Scientist: The target is cytochrome C from a hydrothermal vent metagenome.

Target sequence: MNRVTFKGRVLRSVMGCFLGFSMVTPVMASESADEREVIWVSADEKAVLLSEMRAFLEASQRILEGSLADDMEVIEEAARSVGMKMMRATPKELHKKLPSGFTALGPKAHRGFEAIADEASAMGDREMVLQHLAKLQKTCNSCHSIYRFEVK

Starting minibinder sequence: QELTEDELRDLGLYLLSEVQDALDEVIDEDEENGGATEESEARKAELRAIIEAIHNIMKARFWN

This is the structural model for those sequences.
Amino acid sequence: MNRVTFKGRVLRSVMGCFLGFSMVTPVMASESADEREVIWVSADEKAVLLSEMRAFLEASQRILEGSLADDMEVIEEAARSVGMKMMRATPKELHKKLPSGFTALGPKAHRGFEAIADEASAMGDREMVLQHLAKLQKTCNSCHSIYRFEVK
Amino acid sequence: QELTEDELRDLGLYLLSEVQDALDEVIDEDEENGGATEESEARKAELRAIIEAIHNIMKARFWN
């Protein structure tokens, strides 16, 4: 006769106090104090721009991960995916709505990623990759400190 | 040989990025020096005017 032992079932797995830490600051609360230049676009055009921004963030993450692993193939692939070729895909109608400062900063950002890819594929110097990434991040900050998109 | 429409557009975008590089160099120098001079302000204004001019040419040529 086999005996079944039910001892040792202690269920203490869940902390129930997460609701107090889920405070989300409304994005709209910052808009009235935001002095950045508004670029008026359609909802579809804003979606294109935000998709590009997500791609930049993802590529930057992969470049950092590749740099930590000293993996130049990962760095090159990530950086090249958001280089000058991606800029060619920008719709003509969206270009019409961009101010001149944005039109200068955009290509600089894409070229900054291209420079990272070129370094990774040529000399493969991790320090130079990180120097290019740091320079590129200044361009990102410039654009993000000047402009904001609104749907019209 | 003749450049395609895409090649001309890409050249224009590259030129914009080069002028932006020059502008950023002046901005970076002003930050390092603790502020702008009358000369550096005039140089930044000139570079911004060049960006505007190239942008307007490209808008008329490629994005009308």
């Amino acid at each position: 006769m086999n005996r079944v032992t039910f001892k040792g079932r202690v269920l203490r797995s869940v902390m129930g106090c997460f609701l107090g830490f889920s405070m989300v600051t409304p994005v709209m609360a910052s808009e009235s104090a935001d002095e950045r230049e508004v670029i008026w676009v359609s909802a579809d055009e804003k979606a294109v721009l935000l998709s590009e921004m997500r791609a930049f963030l993802e590529a930057s993450q992969r470049i950092l991960e590749g740099s930590l692993a000293d993996d130049m193939e990962v760095i090159e692939e990530a950086a090249r995916s958001v280089g000058m070729k991606m800029m060619r895909a920008t719709p003509k109608e969206l270009h019409k709505k961009l101010p001149s400062g944005f039109t200068a900063l955009g290509p600089k950002a894409h070229r900054g990623f291209e420079a990272i890819a070129d370094e990774a594929s040529a000399m493969g110097d991790r320090e130079m990759v990180l120097q290019h990434l740091a320079k590129l991040q200044k361009t990102c900050n410039s654009c993000h400190s000047i402009y904001r998109f609104e749907v019209k | 040989q003749e450049l395609t429409e895409d090649e001309l557009r890409d050249l224009g975008l590259y030129l914009l990025s080069e002028v932006q590089d020059a502008l950023d160099e002046v901005i970076d120098e002003d930050e390092e020096n603790g502020g702008a001079t009358e000369e550096s302000e005039a140089r930044k204004a000139e570079l911004r005017a060049i960006i505007e001019a190239i942008h307007n040419i490209m808008k008329a040529r490629f994005w009308n």

Colleague: The structures and binding effects we discuss are all computed predictions, not experimental measurements.

Scientist: Assume the binder gets S17Y, I51L and N64Q. Ser17 touches the target's Pro107 and Lys108 and hydrogen-bonds to Arg111, Ile51 rests on Ser100 and Ala104, and Asn64's backbone hydrogen-bonds to Lys96. Is binding predicted to drop?

Colleague: Yes, sharply, and no reliable pose emerges. Tyrosine may be too bulky for serine's place, but the three changes can't be judged separately.

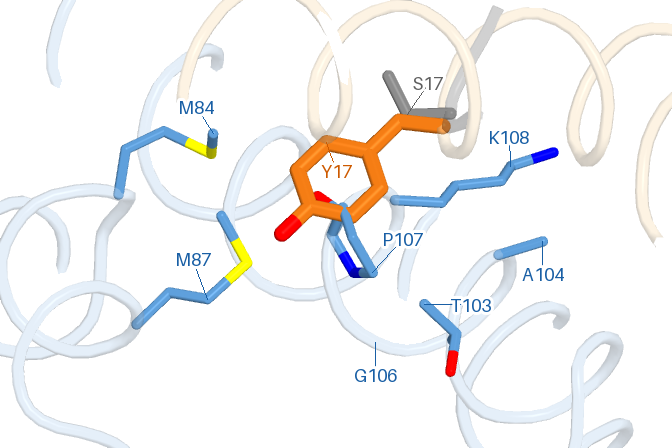
S17Y overlaid on the earlier pose near the target's Pro107 and Lys108, with the old side chain gray, the new one orange and target residues blue. The close-ups each come from a single predicted structure, whose polar contacts are dashed; the discussion ignores those that don't recur across predictions.

Scientist: The binder's Leu13 contacts the target's Met87 and Pro107, and its Lys59 lies against Lys96, hydrogen-bonding to that backbone. What do L13D, S17D and K59W together do to affinity?

Colleague: They greatly reduce predicted affinity, leaving the placement uncertain. Putting a charge against nonpolar methionine and proline is one plausible cost.

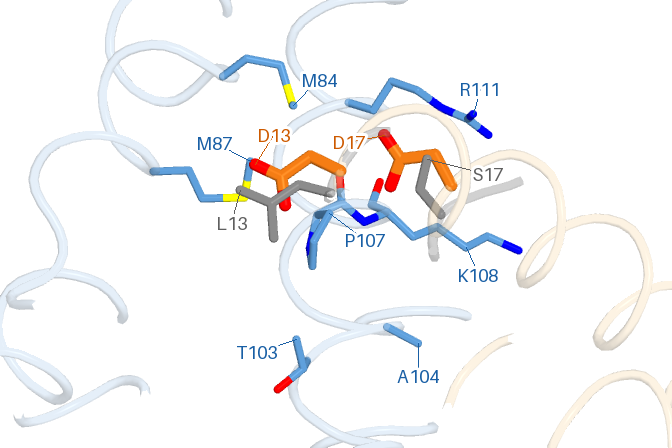
S17D and L13D overlaid on the earlier pose near the target's Met87, Pro107 and Arg111.

Scientist: Is binding better after R9Y, S17V and W63D, or not? The binder's Arg9 sits near a like charge, the target's Arg88, while Trp63 leans on Lys92, His95 and Thr103.

Colleague: Not better. It's predicted to be far worse, with no dependable pose. Valine lacks serine's hydrogen-bonding hydroxyl and aspartate lacks tryptophan's broad ring, so either might contribute.

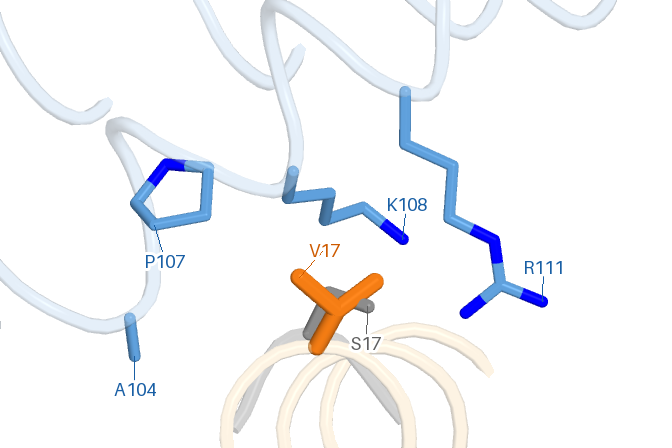
S17V beside the target's Pro107, Lys108 and Arg111.

Scientist: The binder's Tyr14 touches the target's Arg111, Gln20 lies across Ala104, Leu105 and Lys108, and Asp21 forms salt bridges with Lys108 and Arg111. Rate Y14W, Q20E and D21L together: helps, hurts, or neutral?

Colleague: Hurts badly, in the prediction, and the binder finds no convincing position. All three residues contact the same target helix, and this round can't say which change matters.

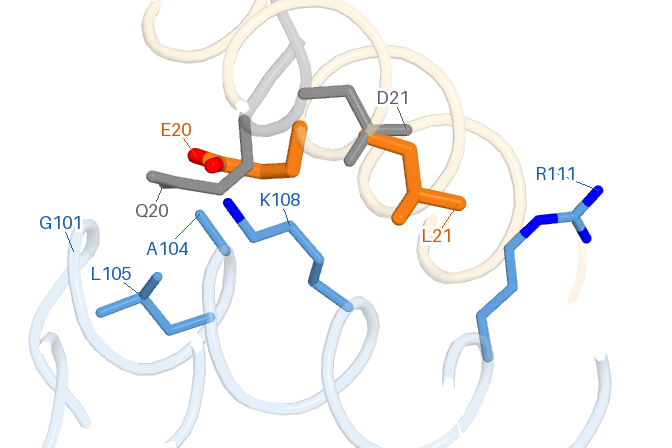
Q20E and D21L near the target's Ala104, Leu105, Lys108 and Arg111.

Scientist: With R9M, I27Q and W63Y, is binding tightened or loosened? Unlike Arg9 and Trp63, the binder's Ile27 has no lasting target contact.

Colleague: Loosened, by the look of the prediction. Met9 only grazes the target's Lys92, and Gln27 makes no lasting contact. Tyr63 keeps His95 but loses Lys92 and Thr103, and its backbone bonds to Lys96 while Asn64's no longer does. The smaller ring may cover too little, though it isn't the only change.

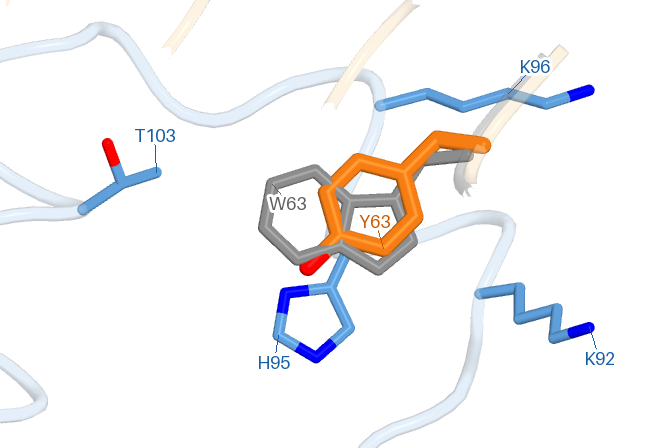
W63Y among the target's Lys92, His95, Lys96 and Thr103.

Scientist: Tell me whether Q20K alone tends to improve or spoil binding. That's the glutamine against the target's Ala104, Leu105 and Lys108.

Colleague: It's predicted to spoil it severely, with no trustworthy pose. Lysine brings a positive charge beside the target's Lys108 and gives up the neutral amide, which probably fits this partly nonpolar spot better.

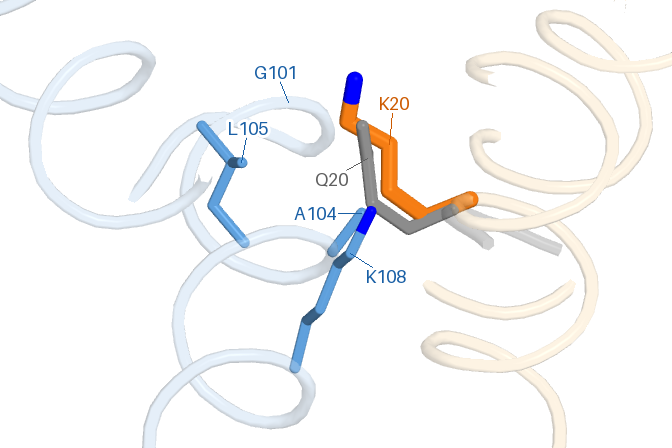
Q20K near the target's Ala104, Leu105 and Lys108.

Scientist: Suppose we introduce Y14N, L16I and I51A. The binder's Tyr14 meets the target's Arg111, Leu16 meets Thr103 and Ala104, and Ile51 meets Ser100 and Ala104. Is binding expected to drop?

Colleague: Yes, steeply, and the pose becomes uncertain. Two side chains shrink and one branches differently, which could leave gaps in the packing.

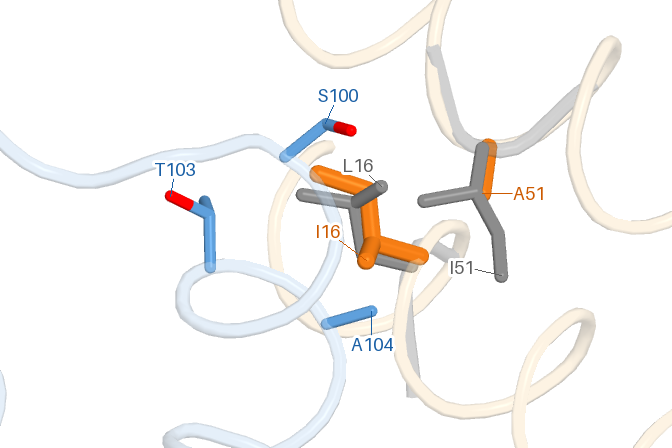
L16I and I51A overlaid on the earlier pose near the target's Ser100, Thr103 and Ala104.

Scientist: What does D21T do to affinity? The binder's Asp21 has those salt bridges to the target's Lys108 and Arg111.

Colleague: It leaves predicted affinity about level, so we keep the starting design. Thr21 just brushes Lys108, and the binder's His55 gains a hydrogen bond to the backbone of the target's Leu98. The salt bridges seem dispensable, perhaps because water competes for those charges.

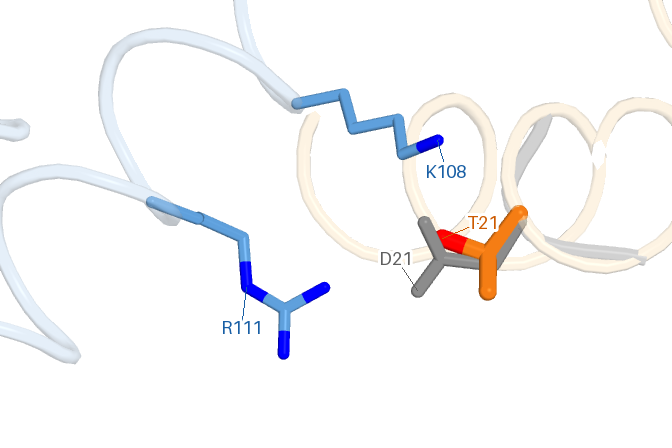
D21T beside the target's Lys108 and Arg111.

Scientist: Is binding better after W63F, or not? This time the tryptophan on the target's Lys92, His95 and Thr103 changes alone.

Colleague: No, it's predicted to be much worse, without a credible pose. An aromatic ring alone evidently isn't enough. Tryptophan's size or its ring NH may matter, which also fits the rounds with tyrosine and aspartate there.

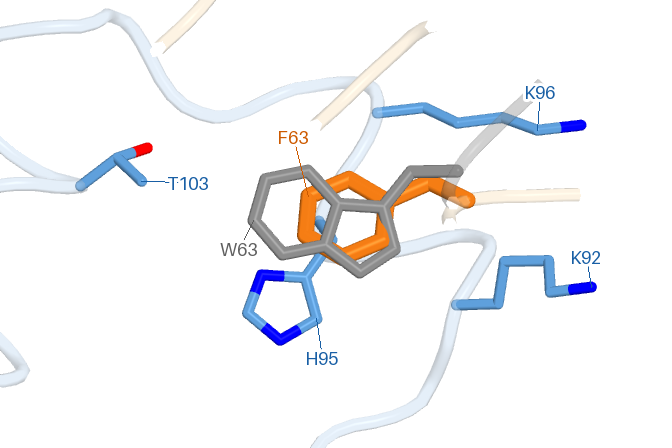
W63F overlaid on the earlier pose near the target's Lys92, His95 and Thr103.

Scientist: The binder's Leu13 rests on the target's Met87 and Pro107. How would you rate L13W: helps, hurts, or neutral?

Colleague: Helps, according to the prediction, and this becomes the best design so far. Trp13 keeps both contacts and reaches Arg88, while the binder's Glu52 now touches the target's Ser100. The larger ring probably covers more nonpolar surface, which the aspartate tried earlier could not.

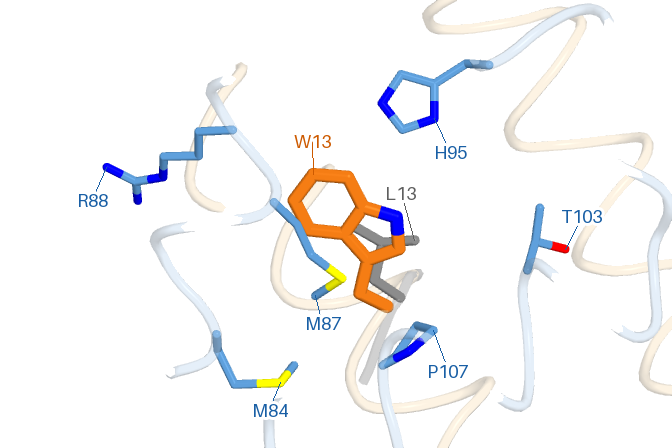
L13W among the target's Met84, Met87, Arg88 and Pro107.

Scientist: Building on Trp13, does E31A tighten or loosen binding? The binder's Glu31 has no persistent target contact.

Colleague: Seemingly neither, in the prediction, so it isn't kept. Ala31 doesn't engage the target either, which probably explains the result, although the binder's Glu52 loses its contact with the target's Ser100.

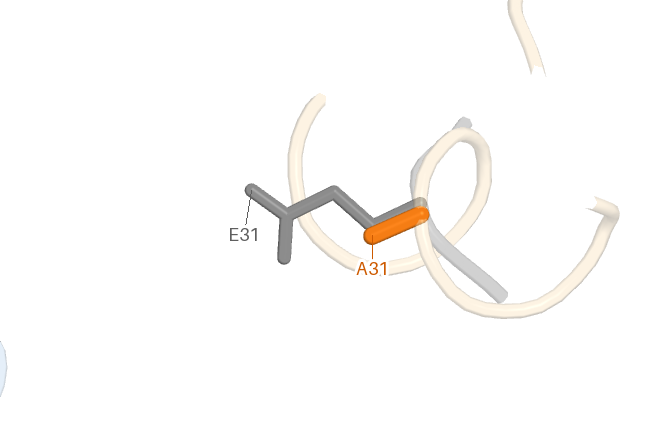
E31A, with no target residue near enough to be drawn.

Scientist: Does Q20T tend to improve or spoil binding? It replaces the glutamine spanning the target's Ala104, Leu105 and Lys108.

Colleague: It's expected to spoil it greatly. Thr20 touches Ala104 and hydrogen-bonds to its backbone, but misses Leu105 and Lys108. The binder's Leu16 loses its packing on Ala104, and Ile51 and Glu52 lose theirs on Ser100, although Glu52 gains a hydrogen bond there and Trp13 reaches Met84. With the lysine result, this suggests the position needs both glutamine's reach and its neutral tip.

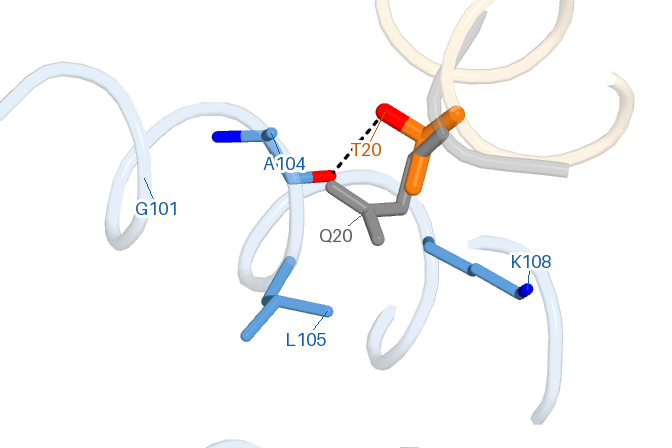
Q20T near the target's Ala104, Leu105 and Lys108.

Scientist: Assume D6R, R9Y and L16K go in. The binder's Asp6 touches the target's Arg88, Arg9 is near that same arginine, and Leu16 sits on Thr103 and Ala104. Is binding predicted to fall?

Colleague: Yes, it's predicted to fall, and the binder adopts a different pose. Arg6 forms a salt bridge with the target's Glu119 and touches Met123. Tyr9 bonds to Glu119's backbone and lies on Ala122 and Met123, while Lys16 has no stable contact. Losing leucine's packing and adding positive charge may both disfavor the original, positively charged site.

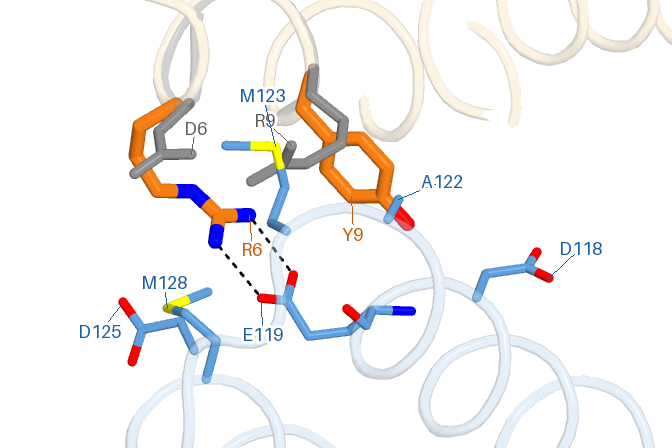
R9Y and D6R near the target's Glu119, Ala122 and Met123, with the old binder overlaid on the new pose.

Scientist: What happens to affinity with Y14D, E18L and E52T? The binder's Tyr14 lies on the target's Arg111, Glu18 forms a salt bridge with it, and Glu52 touches Ser100.

Colleague: Predicted affinity drops a long way, and no pose is dependable. Removing both the ring and the salt bridge at Arg111 may be costly, though E52T could share the blame.

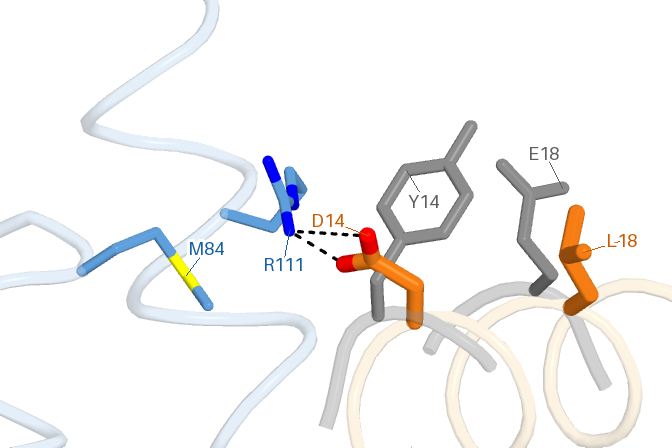
Y14D and E18L near the target's Met84 and Arg111.

Scientist: The binder's Asp10 forms a salt bridge with the target's Arg88. Is binding better after D10L, or not?

Colleague: No, it's modelled as worse. Leu10 and the binder's Tyr14 now touch the target's Met84, and Ser17 rests against Arg111. But the salt bridge is gone, Trp13 loses Arg88, and Arg9 is no longer close to it. Aspartate may hold that arginine where the tryptophan can lie against it.

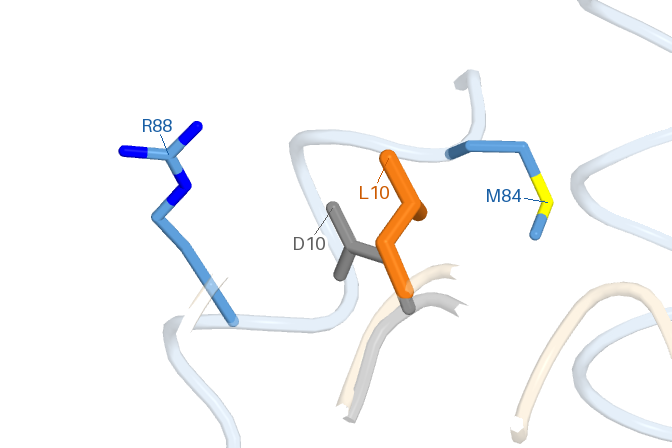
D10L near the target's Met84 and Arg88.

Scientist: Rate D21T, E31A and E39A together: helps, hurts, or neutral? The binder's Asp21 pairs with the target's Lys108 and Arg111, while neither glutamate has a lasting target contact.

Colleague: Helps, as computed, making this the best design so far, with Trp13 retained. Thr21 only skims Lys108, neither alanine engages the target, and Trp13 gains Met84. These contacts don't really explain the gain. Alanine may steady the binder's helices, but D21T and E31A were each about neutral earlier and E39A hasn't appeared alone, so none can take the credit.

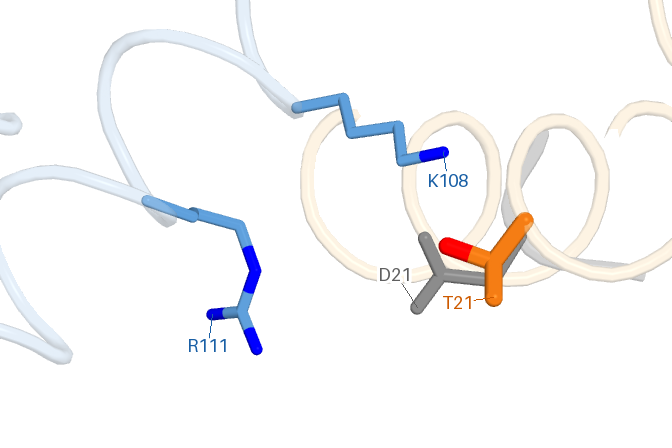
D21T next to the target's Lys108 and Arg111.

Scientist: On that design, do Q20K, E52D and F62L tighten or loosen binding? The binder's Gln20 still spans the target's Ala104, Leu105 and Lys108, Glu52 hydrogen-bonds to Ser100, and Phe62 grazes Lys92.

Colleague: They loosen it greatly, going by the prediction, and no reliable pose remains. Q20K did the same alone on the starting design, so it may be enough to explain this.

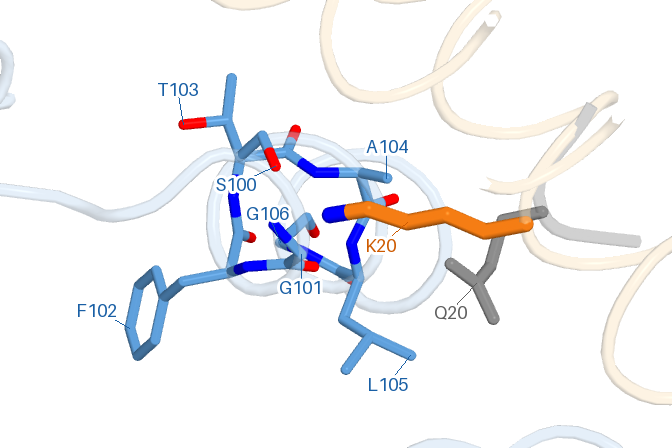
Q20K overlaid on the earlier pose near the target's Gly101, Ala104 and Leu105.

Scientist: Which design is best overall?

Colleague: The one carrying L13W, D21T, E31A and E39A. It's predicted to bind far better than the start, with a confidently modelled interface.

Final sequence: QELTEDELRDLGWYLLSEVQTALDEVIDEDAENGGATEASEARKAELRAIIEAIHNIMKARFWN

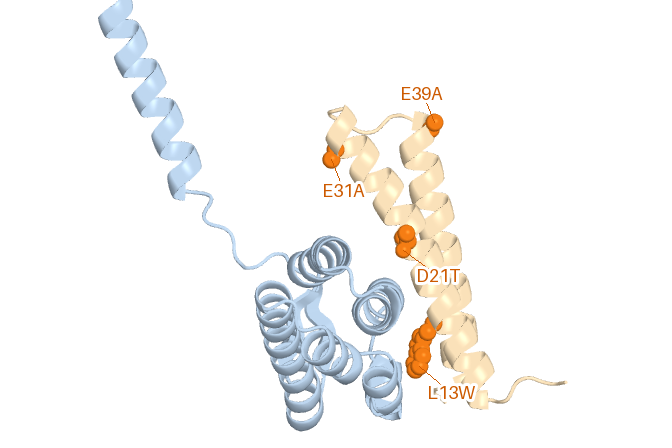
The whole final complex, with the target pale blue, the binder pale orange and side chains that differ from the start as orange spheres.

Scientist: So what does this target want from a binder?

Colleague: The predictions favor tryptophan at binder position 13, covering the target's Met84, Met87, Arg88, His95 and Pro107, with Asp10 nearby to pair with Arg88. They also favor glutamine at 20, across Ala104, Leu105 and Lys108, and tryptophan at 63, against Lys92 and His95. Single changes support each of these.

The evidence is less direct for the binder's small, polar Ser17 and aromatic Tyr14 at the target's Arg111, and for nonpolar Leu16 and Ile51 around Ala104, because they only changed in combinations. The binder's Asp24, Glu52, His55 and Lys59 add polar contacts with the target's Lys108, Ser100, Thr103 and Lys96, respectively. Binder positions 21, 31 and 39 don't appear to need their negative charges.

On these predictions, avoid a positive or short side chain at 20, a smaller ring at 63 and trading Asp10 for leucine, and be wary of charges at 13 and 16.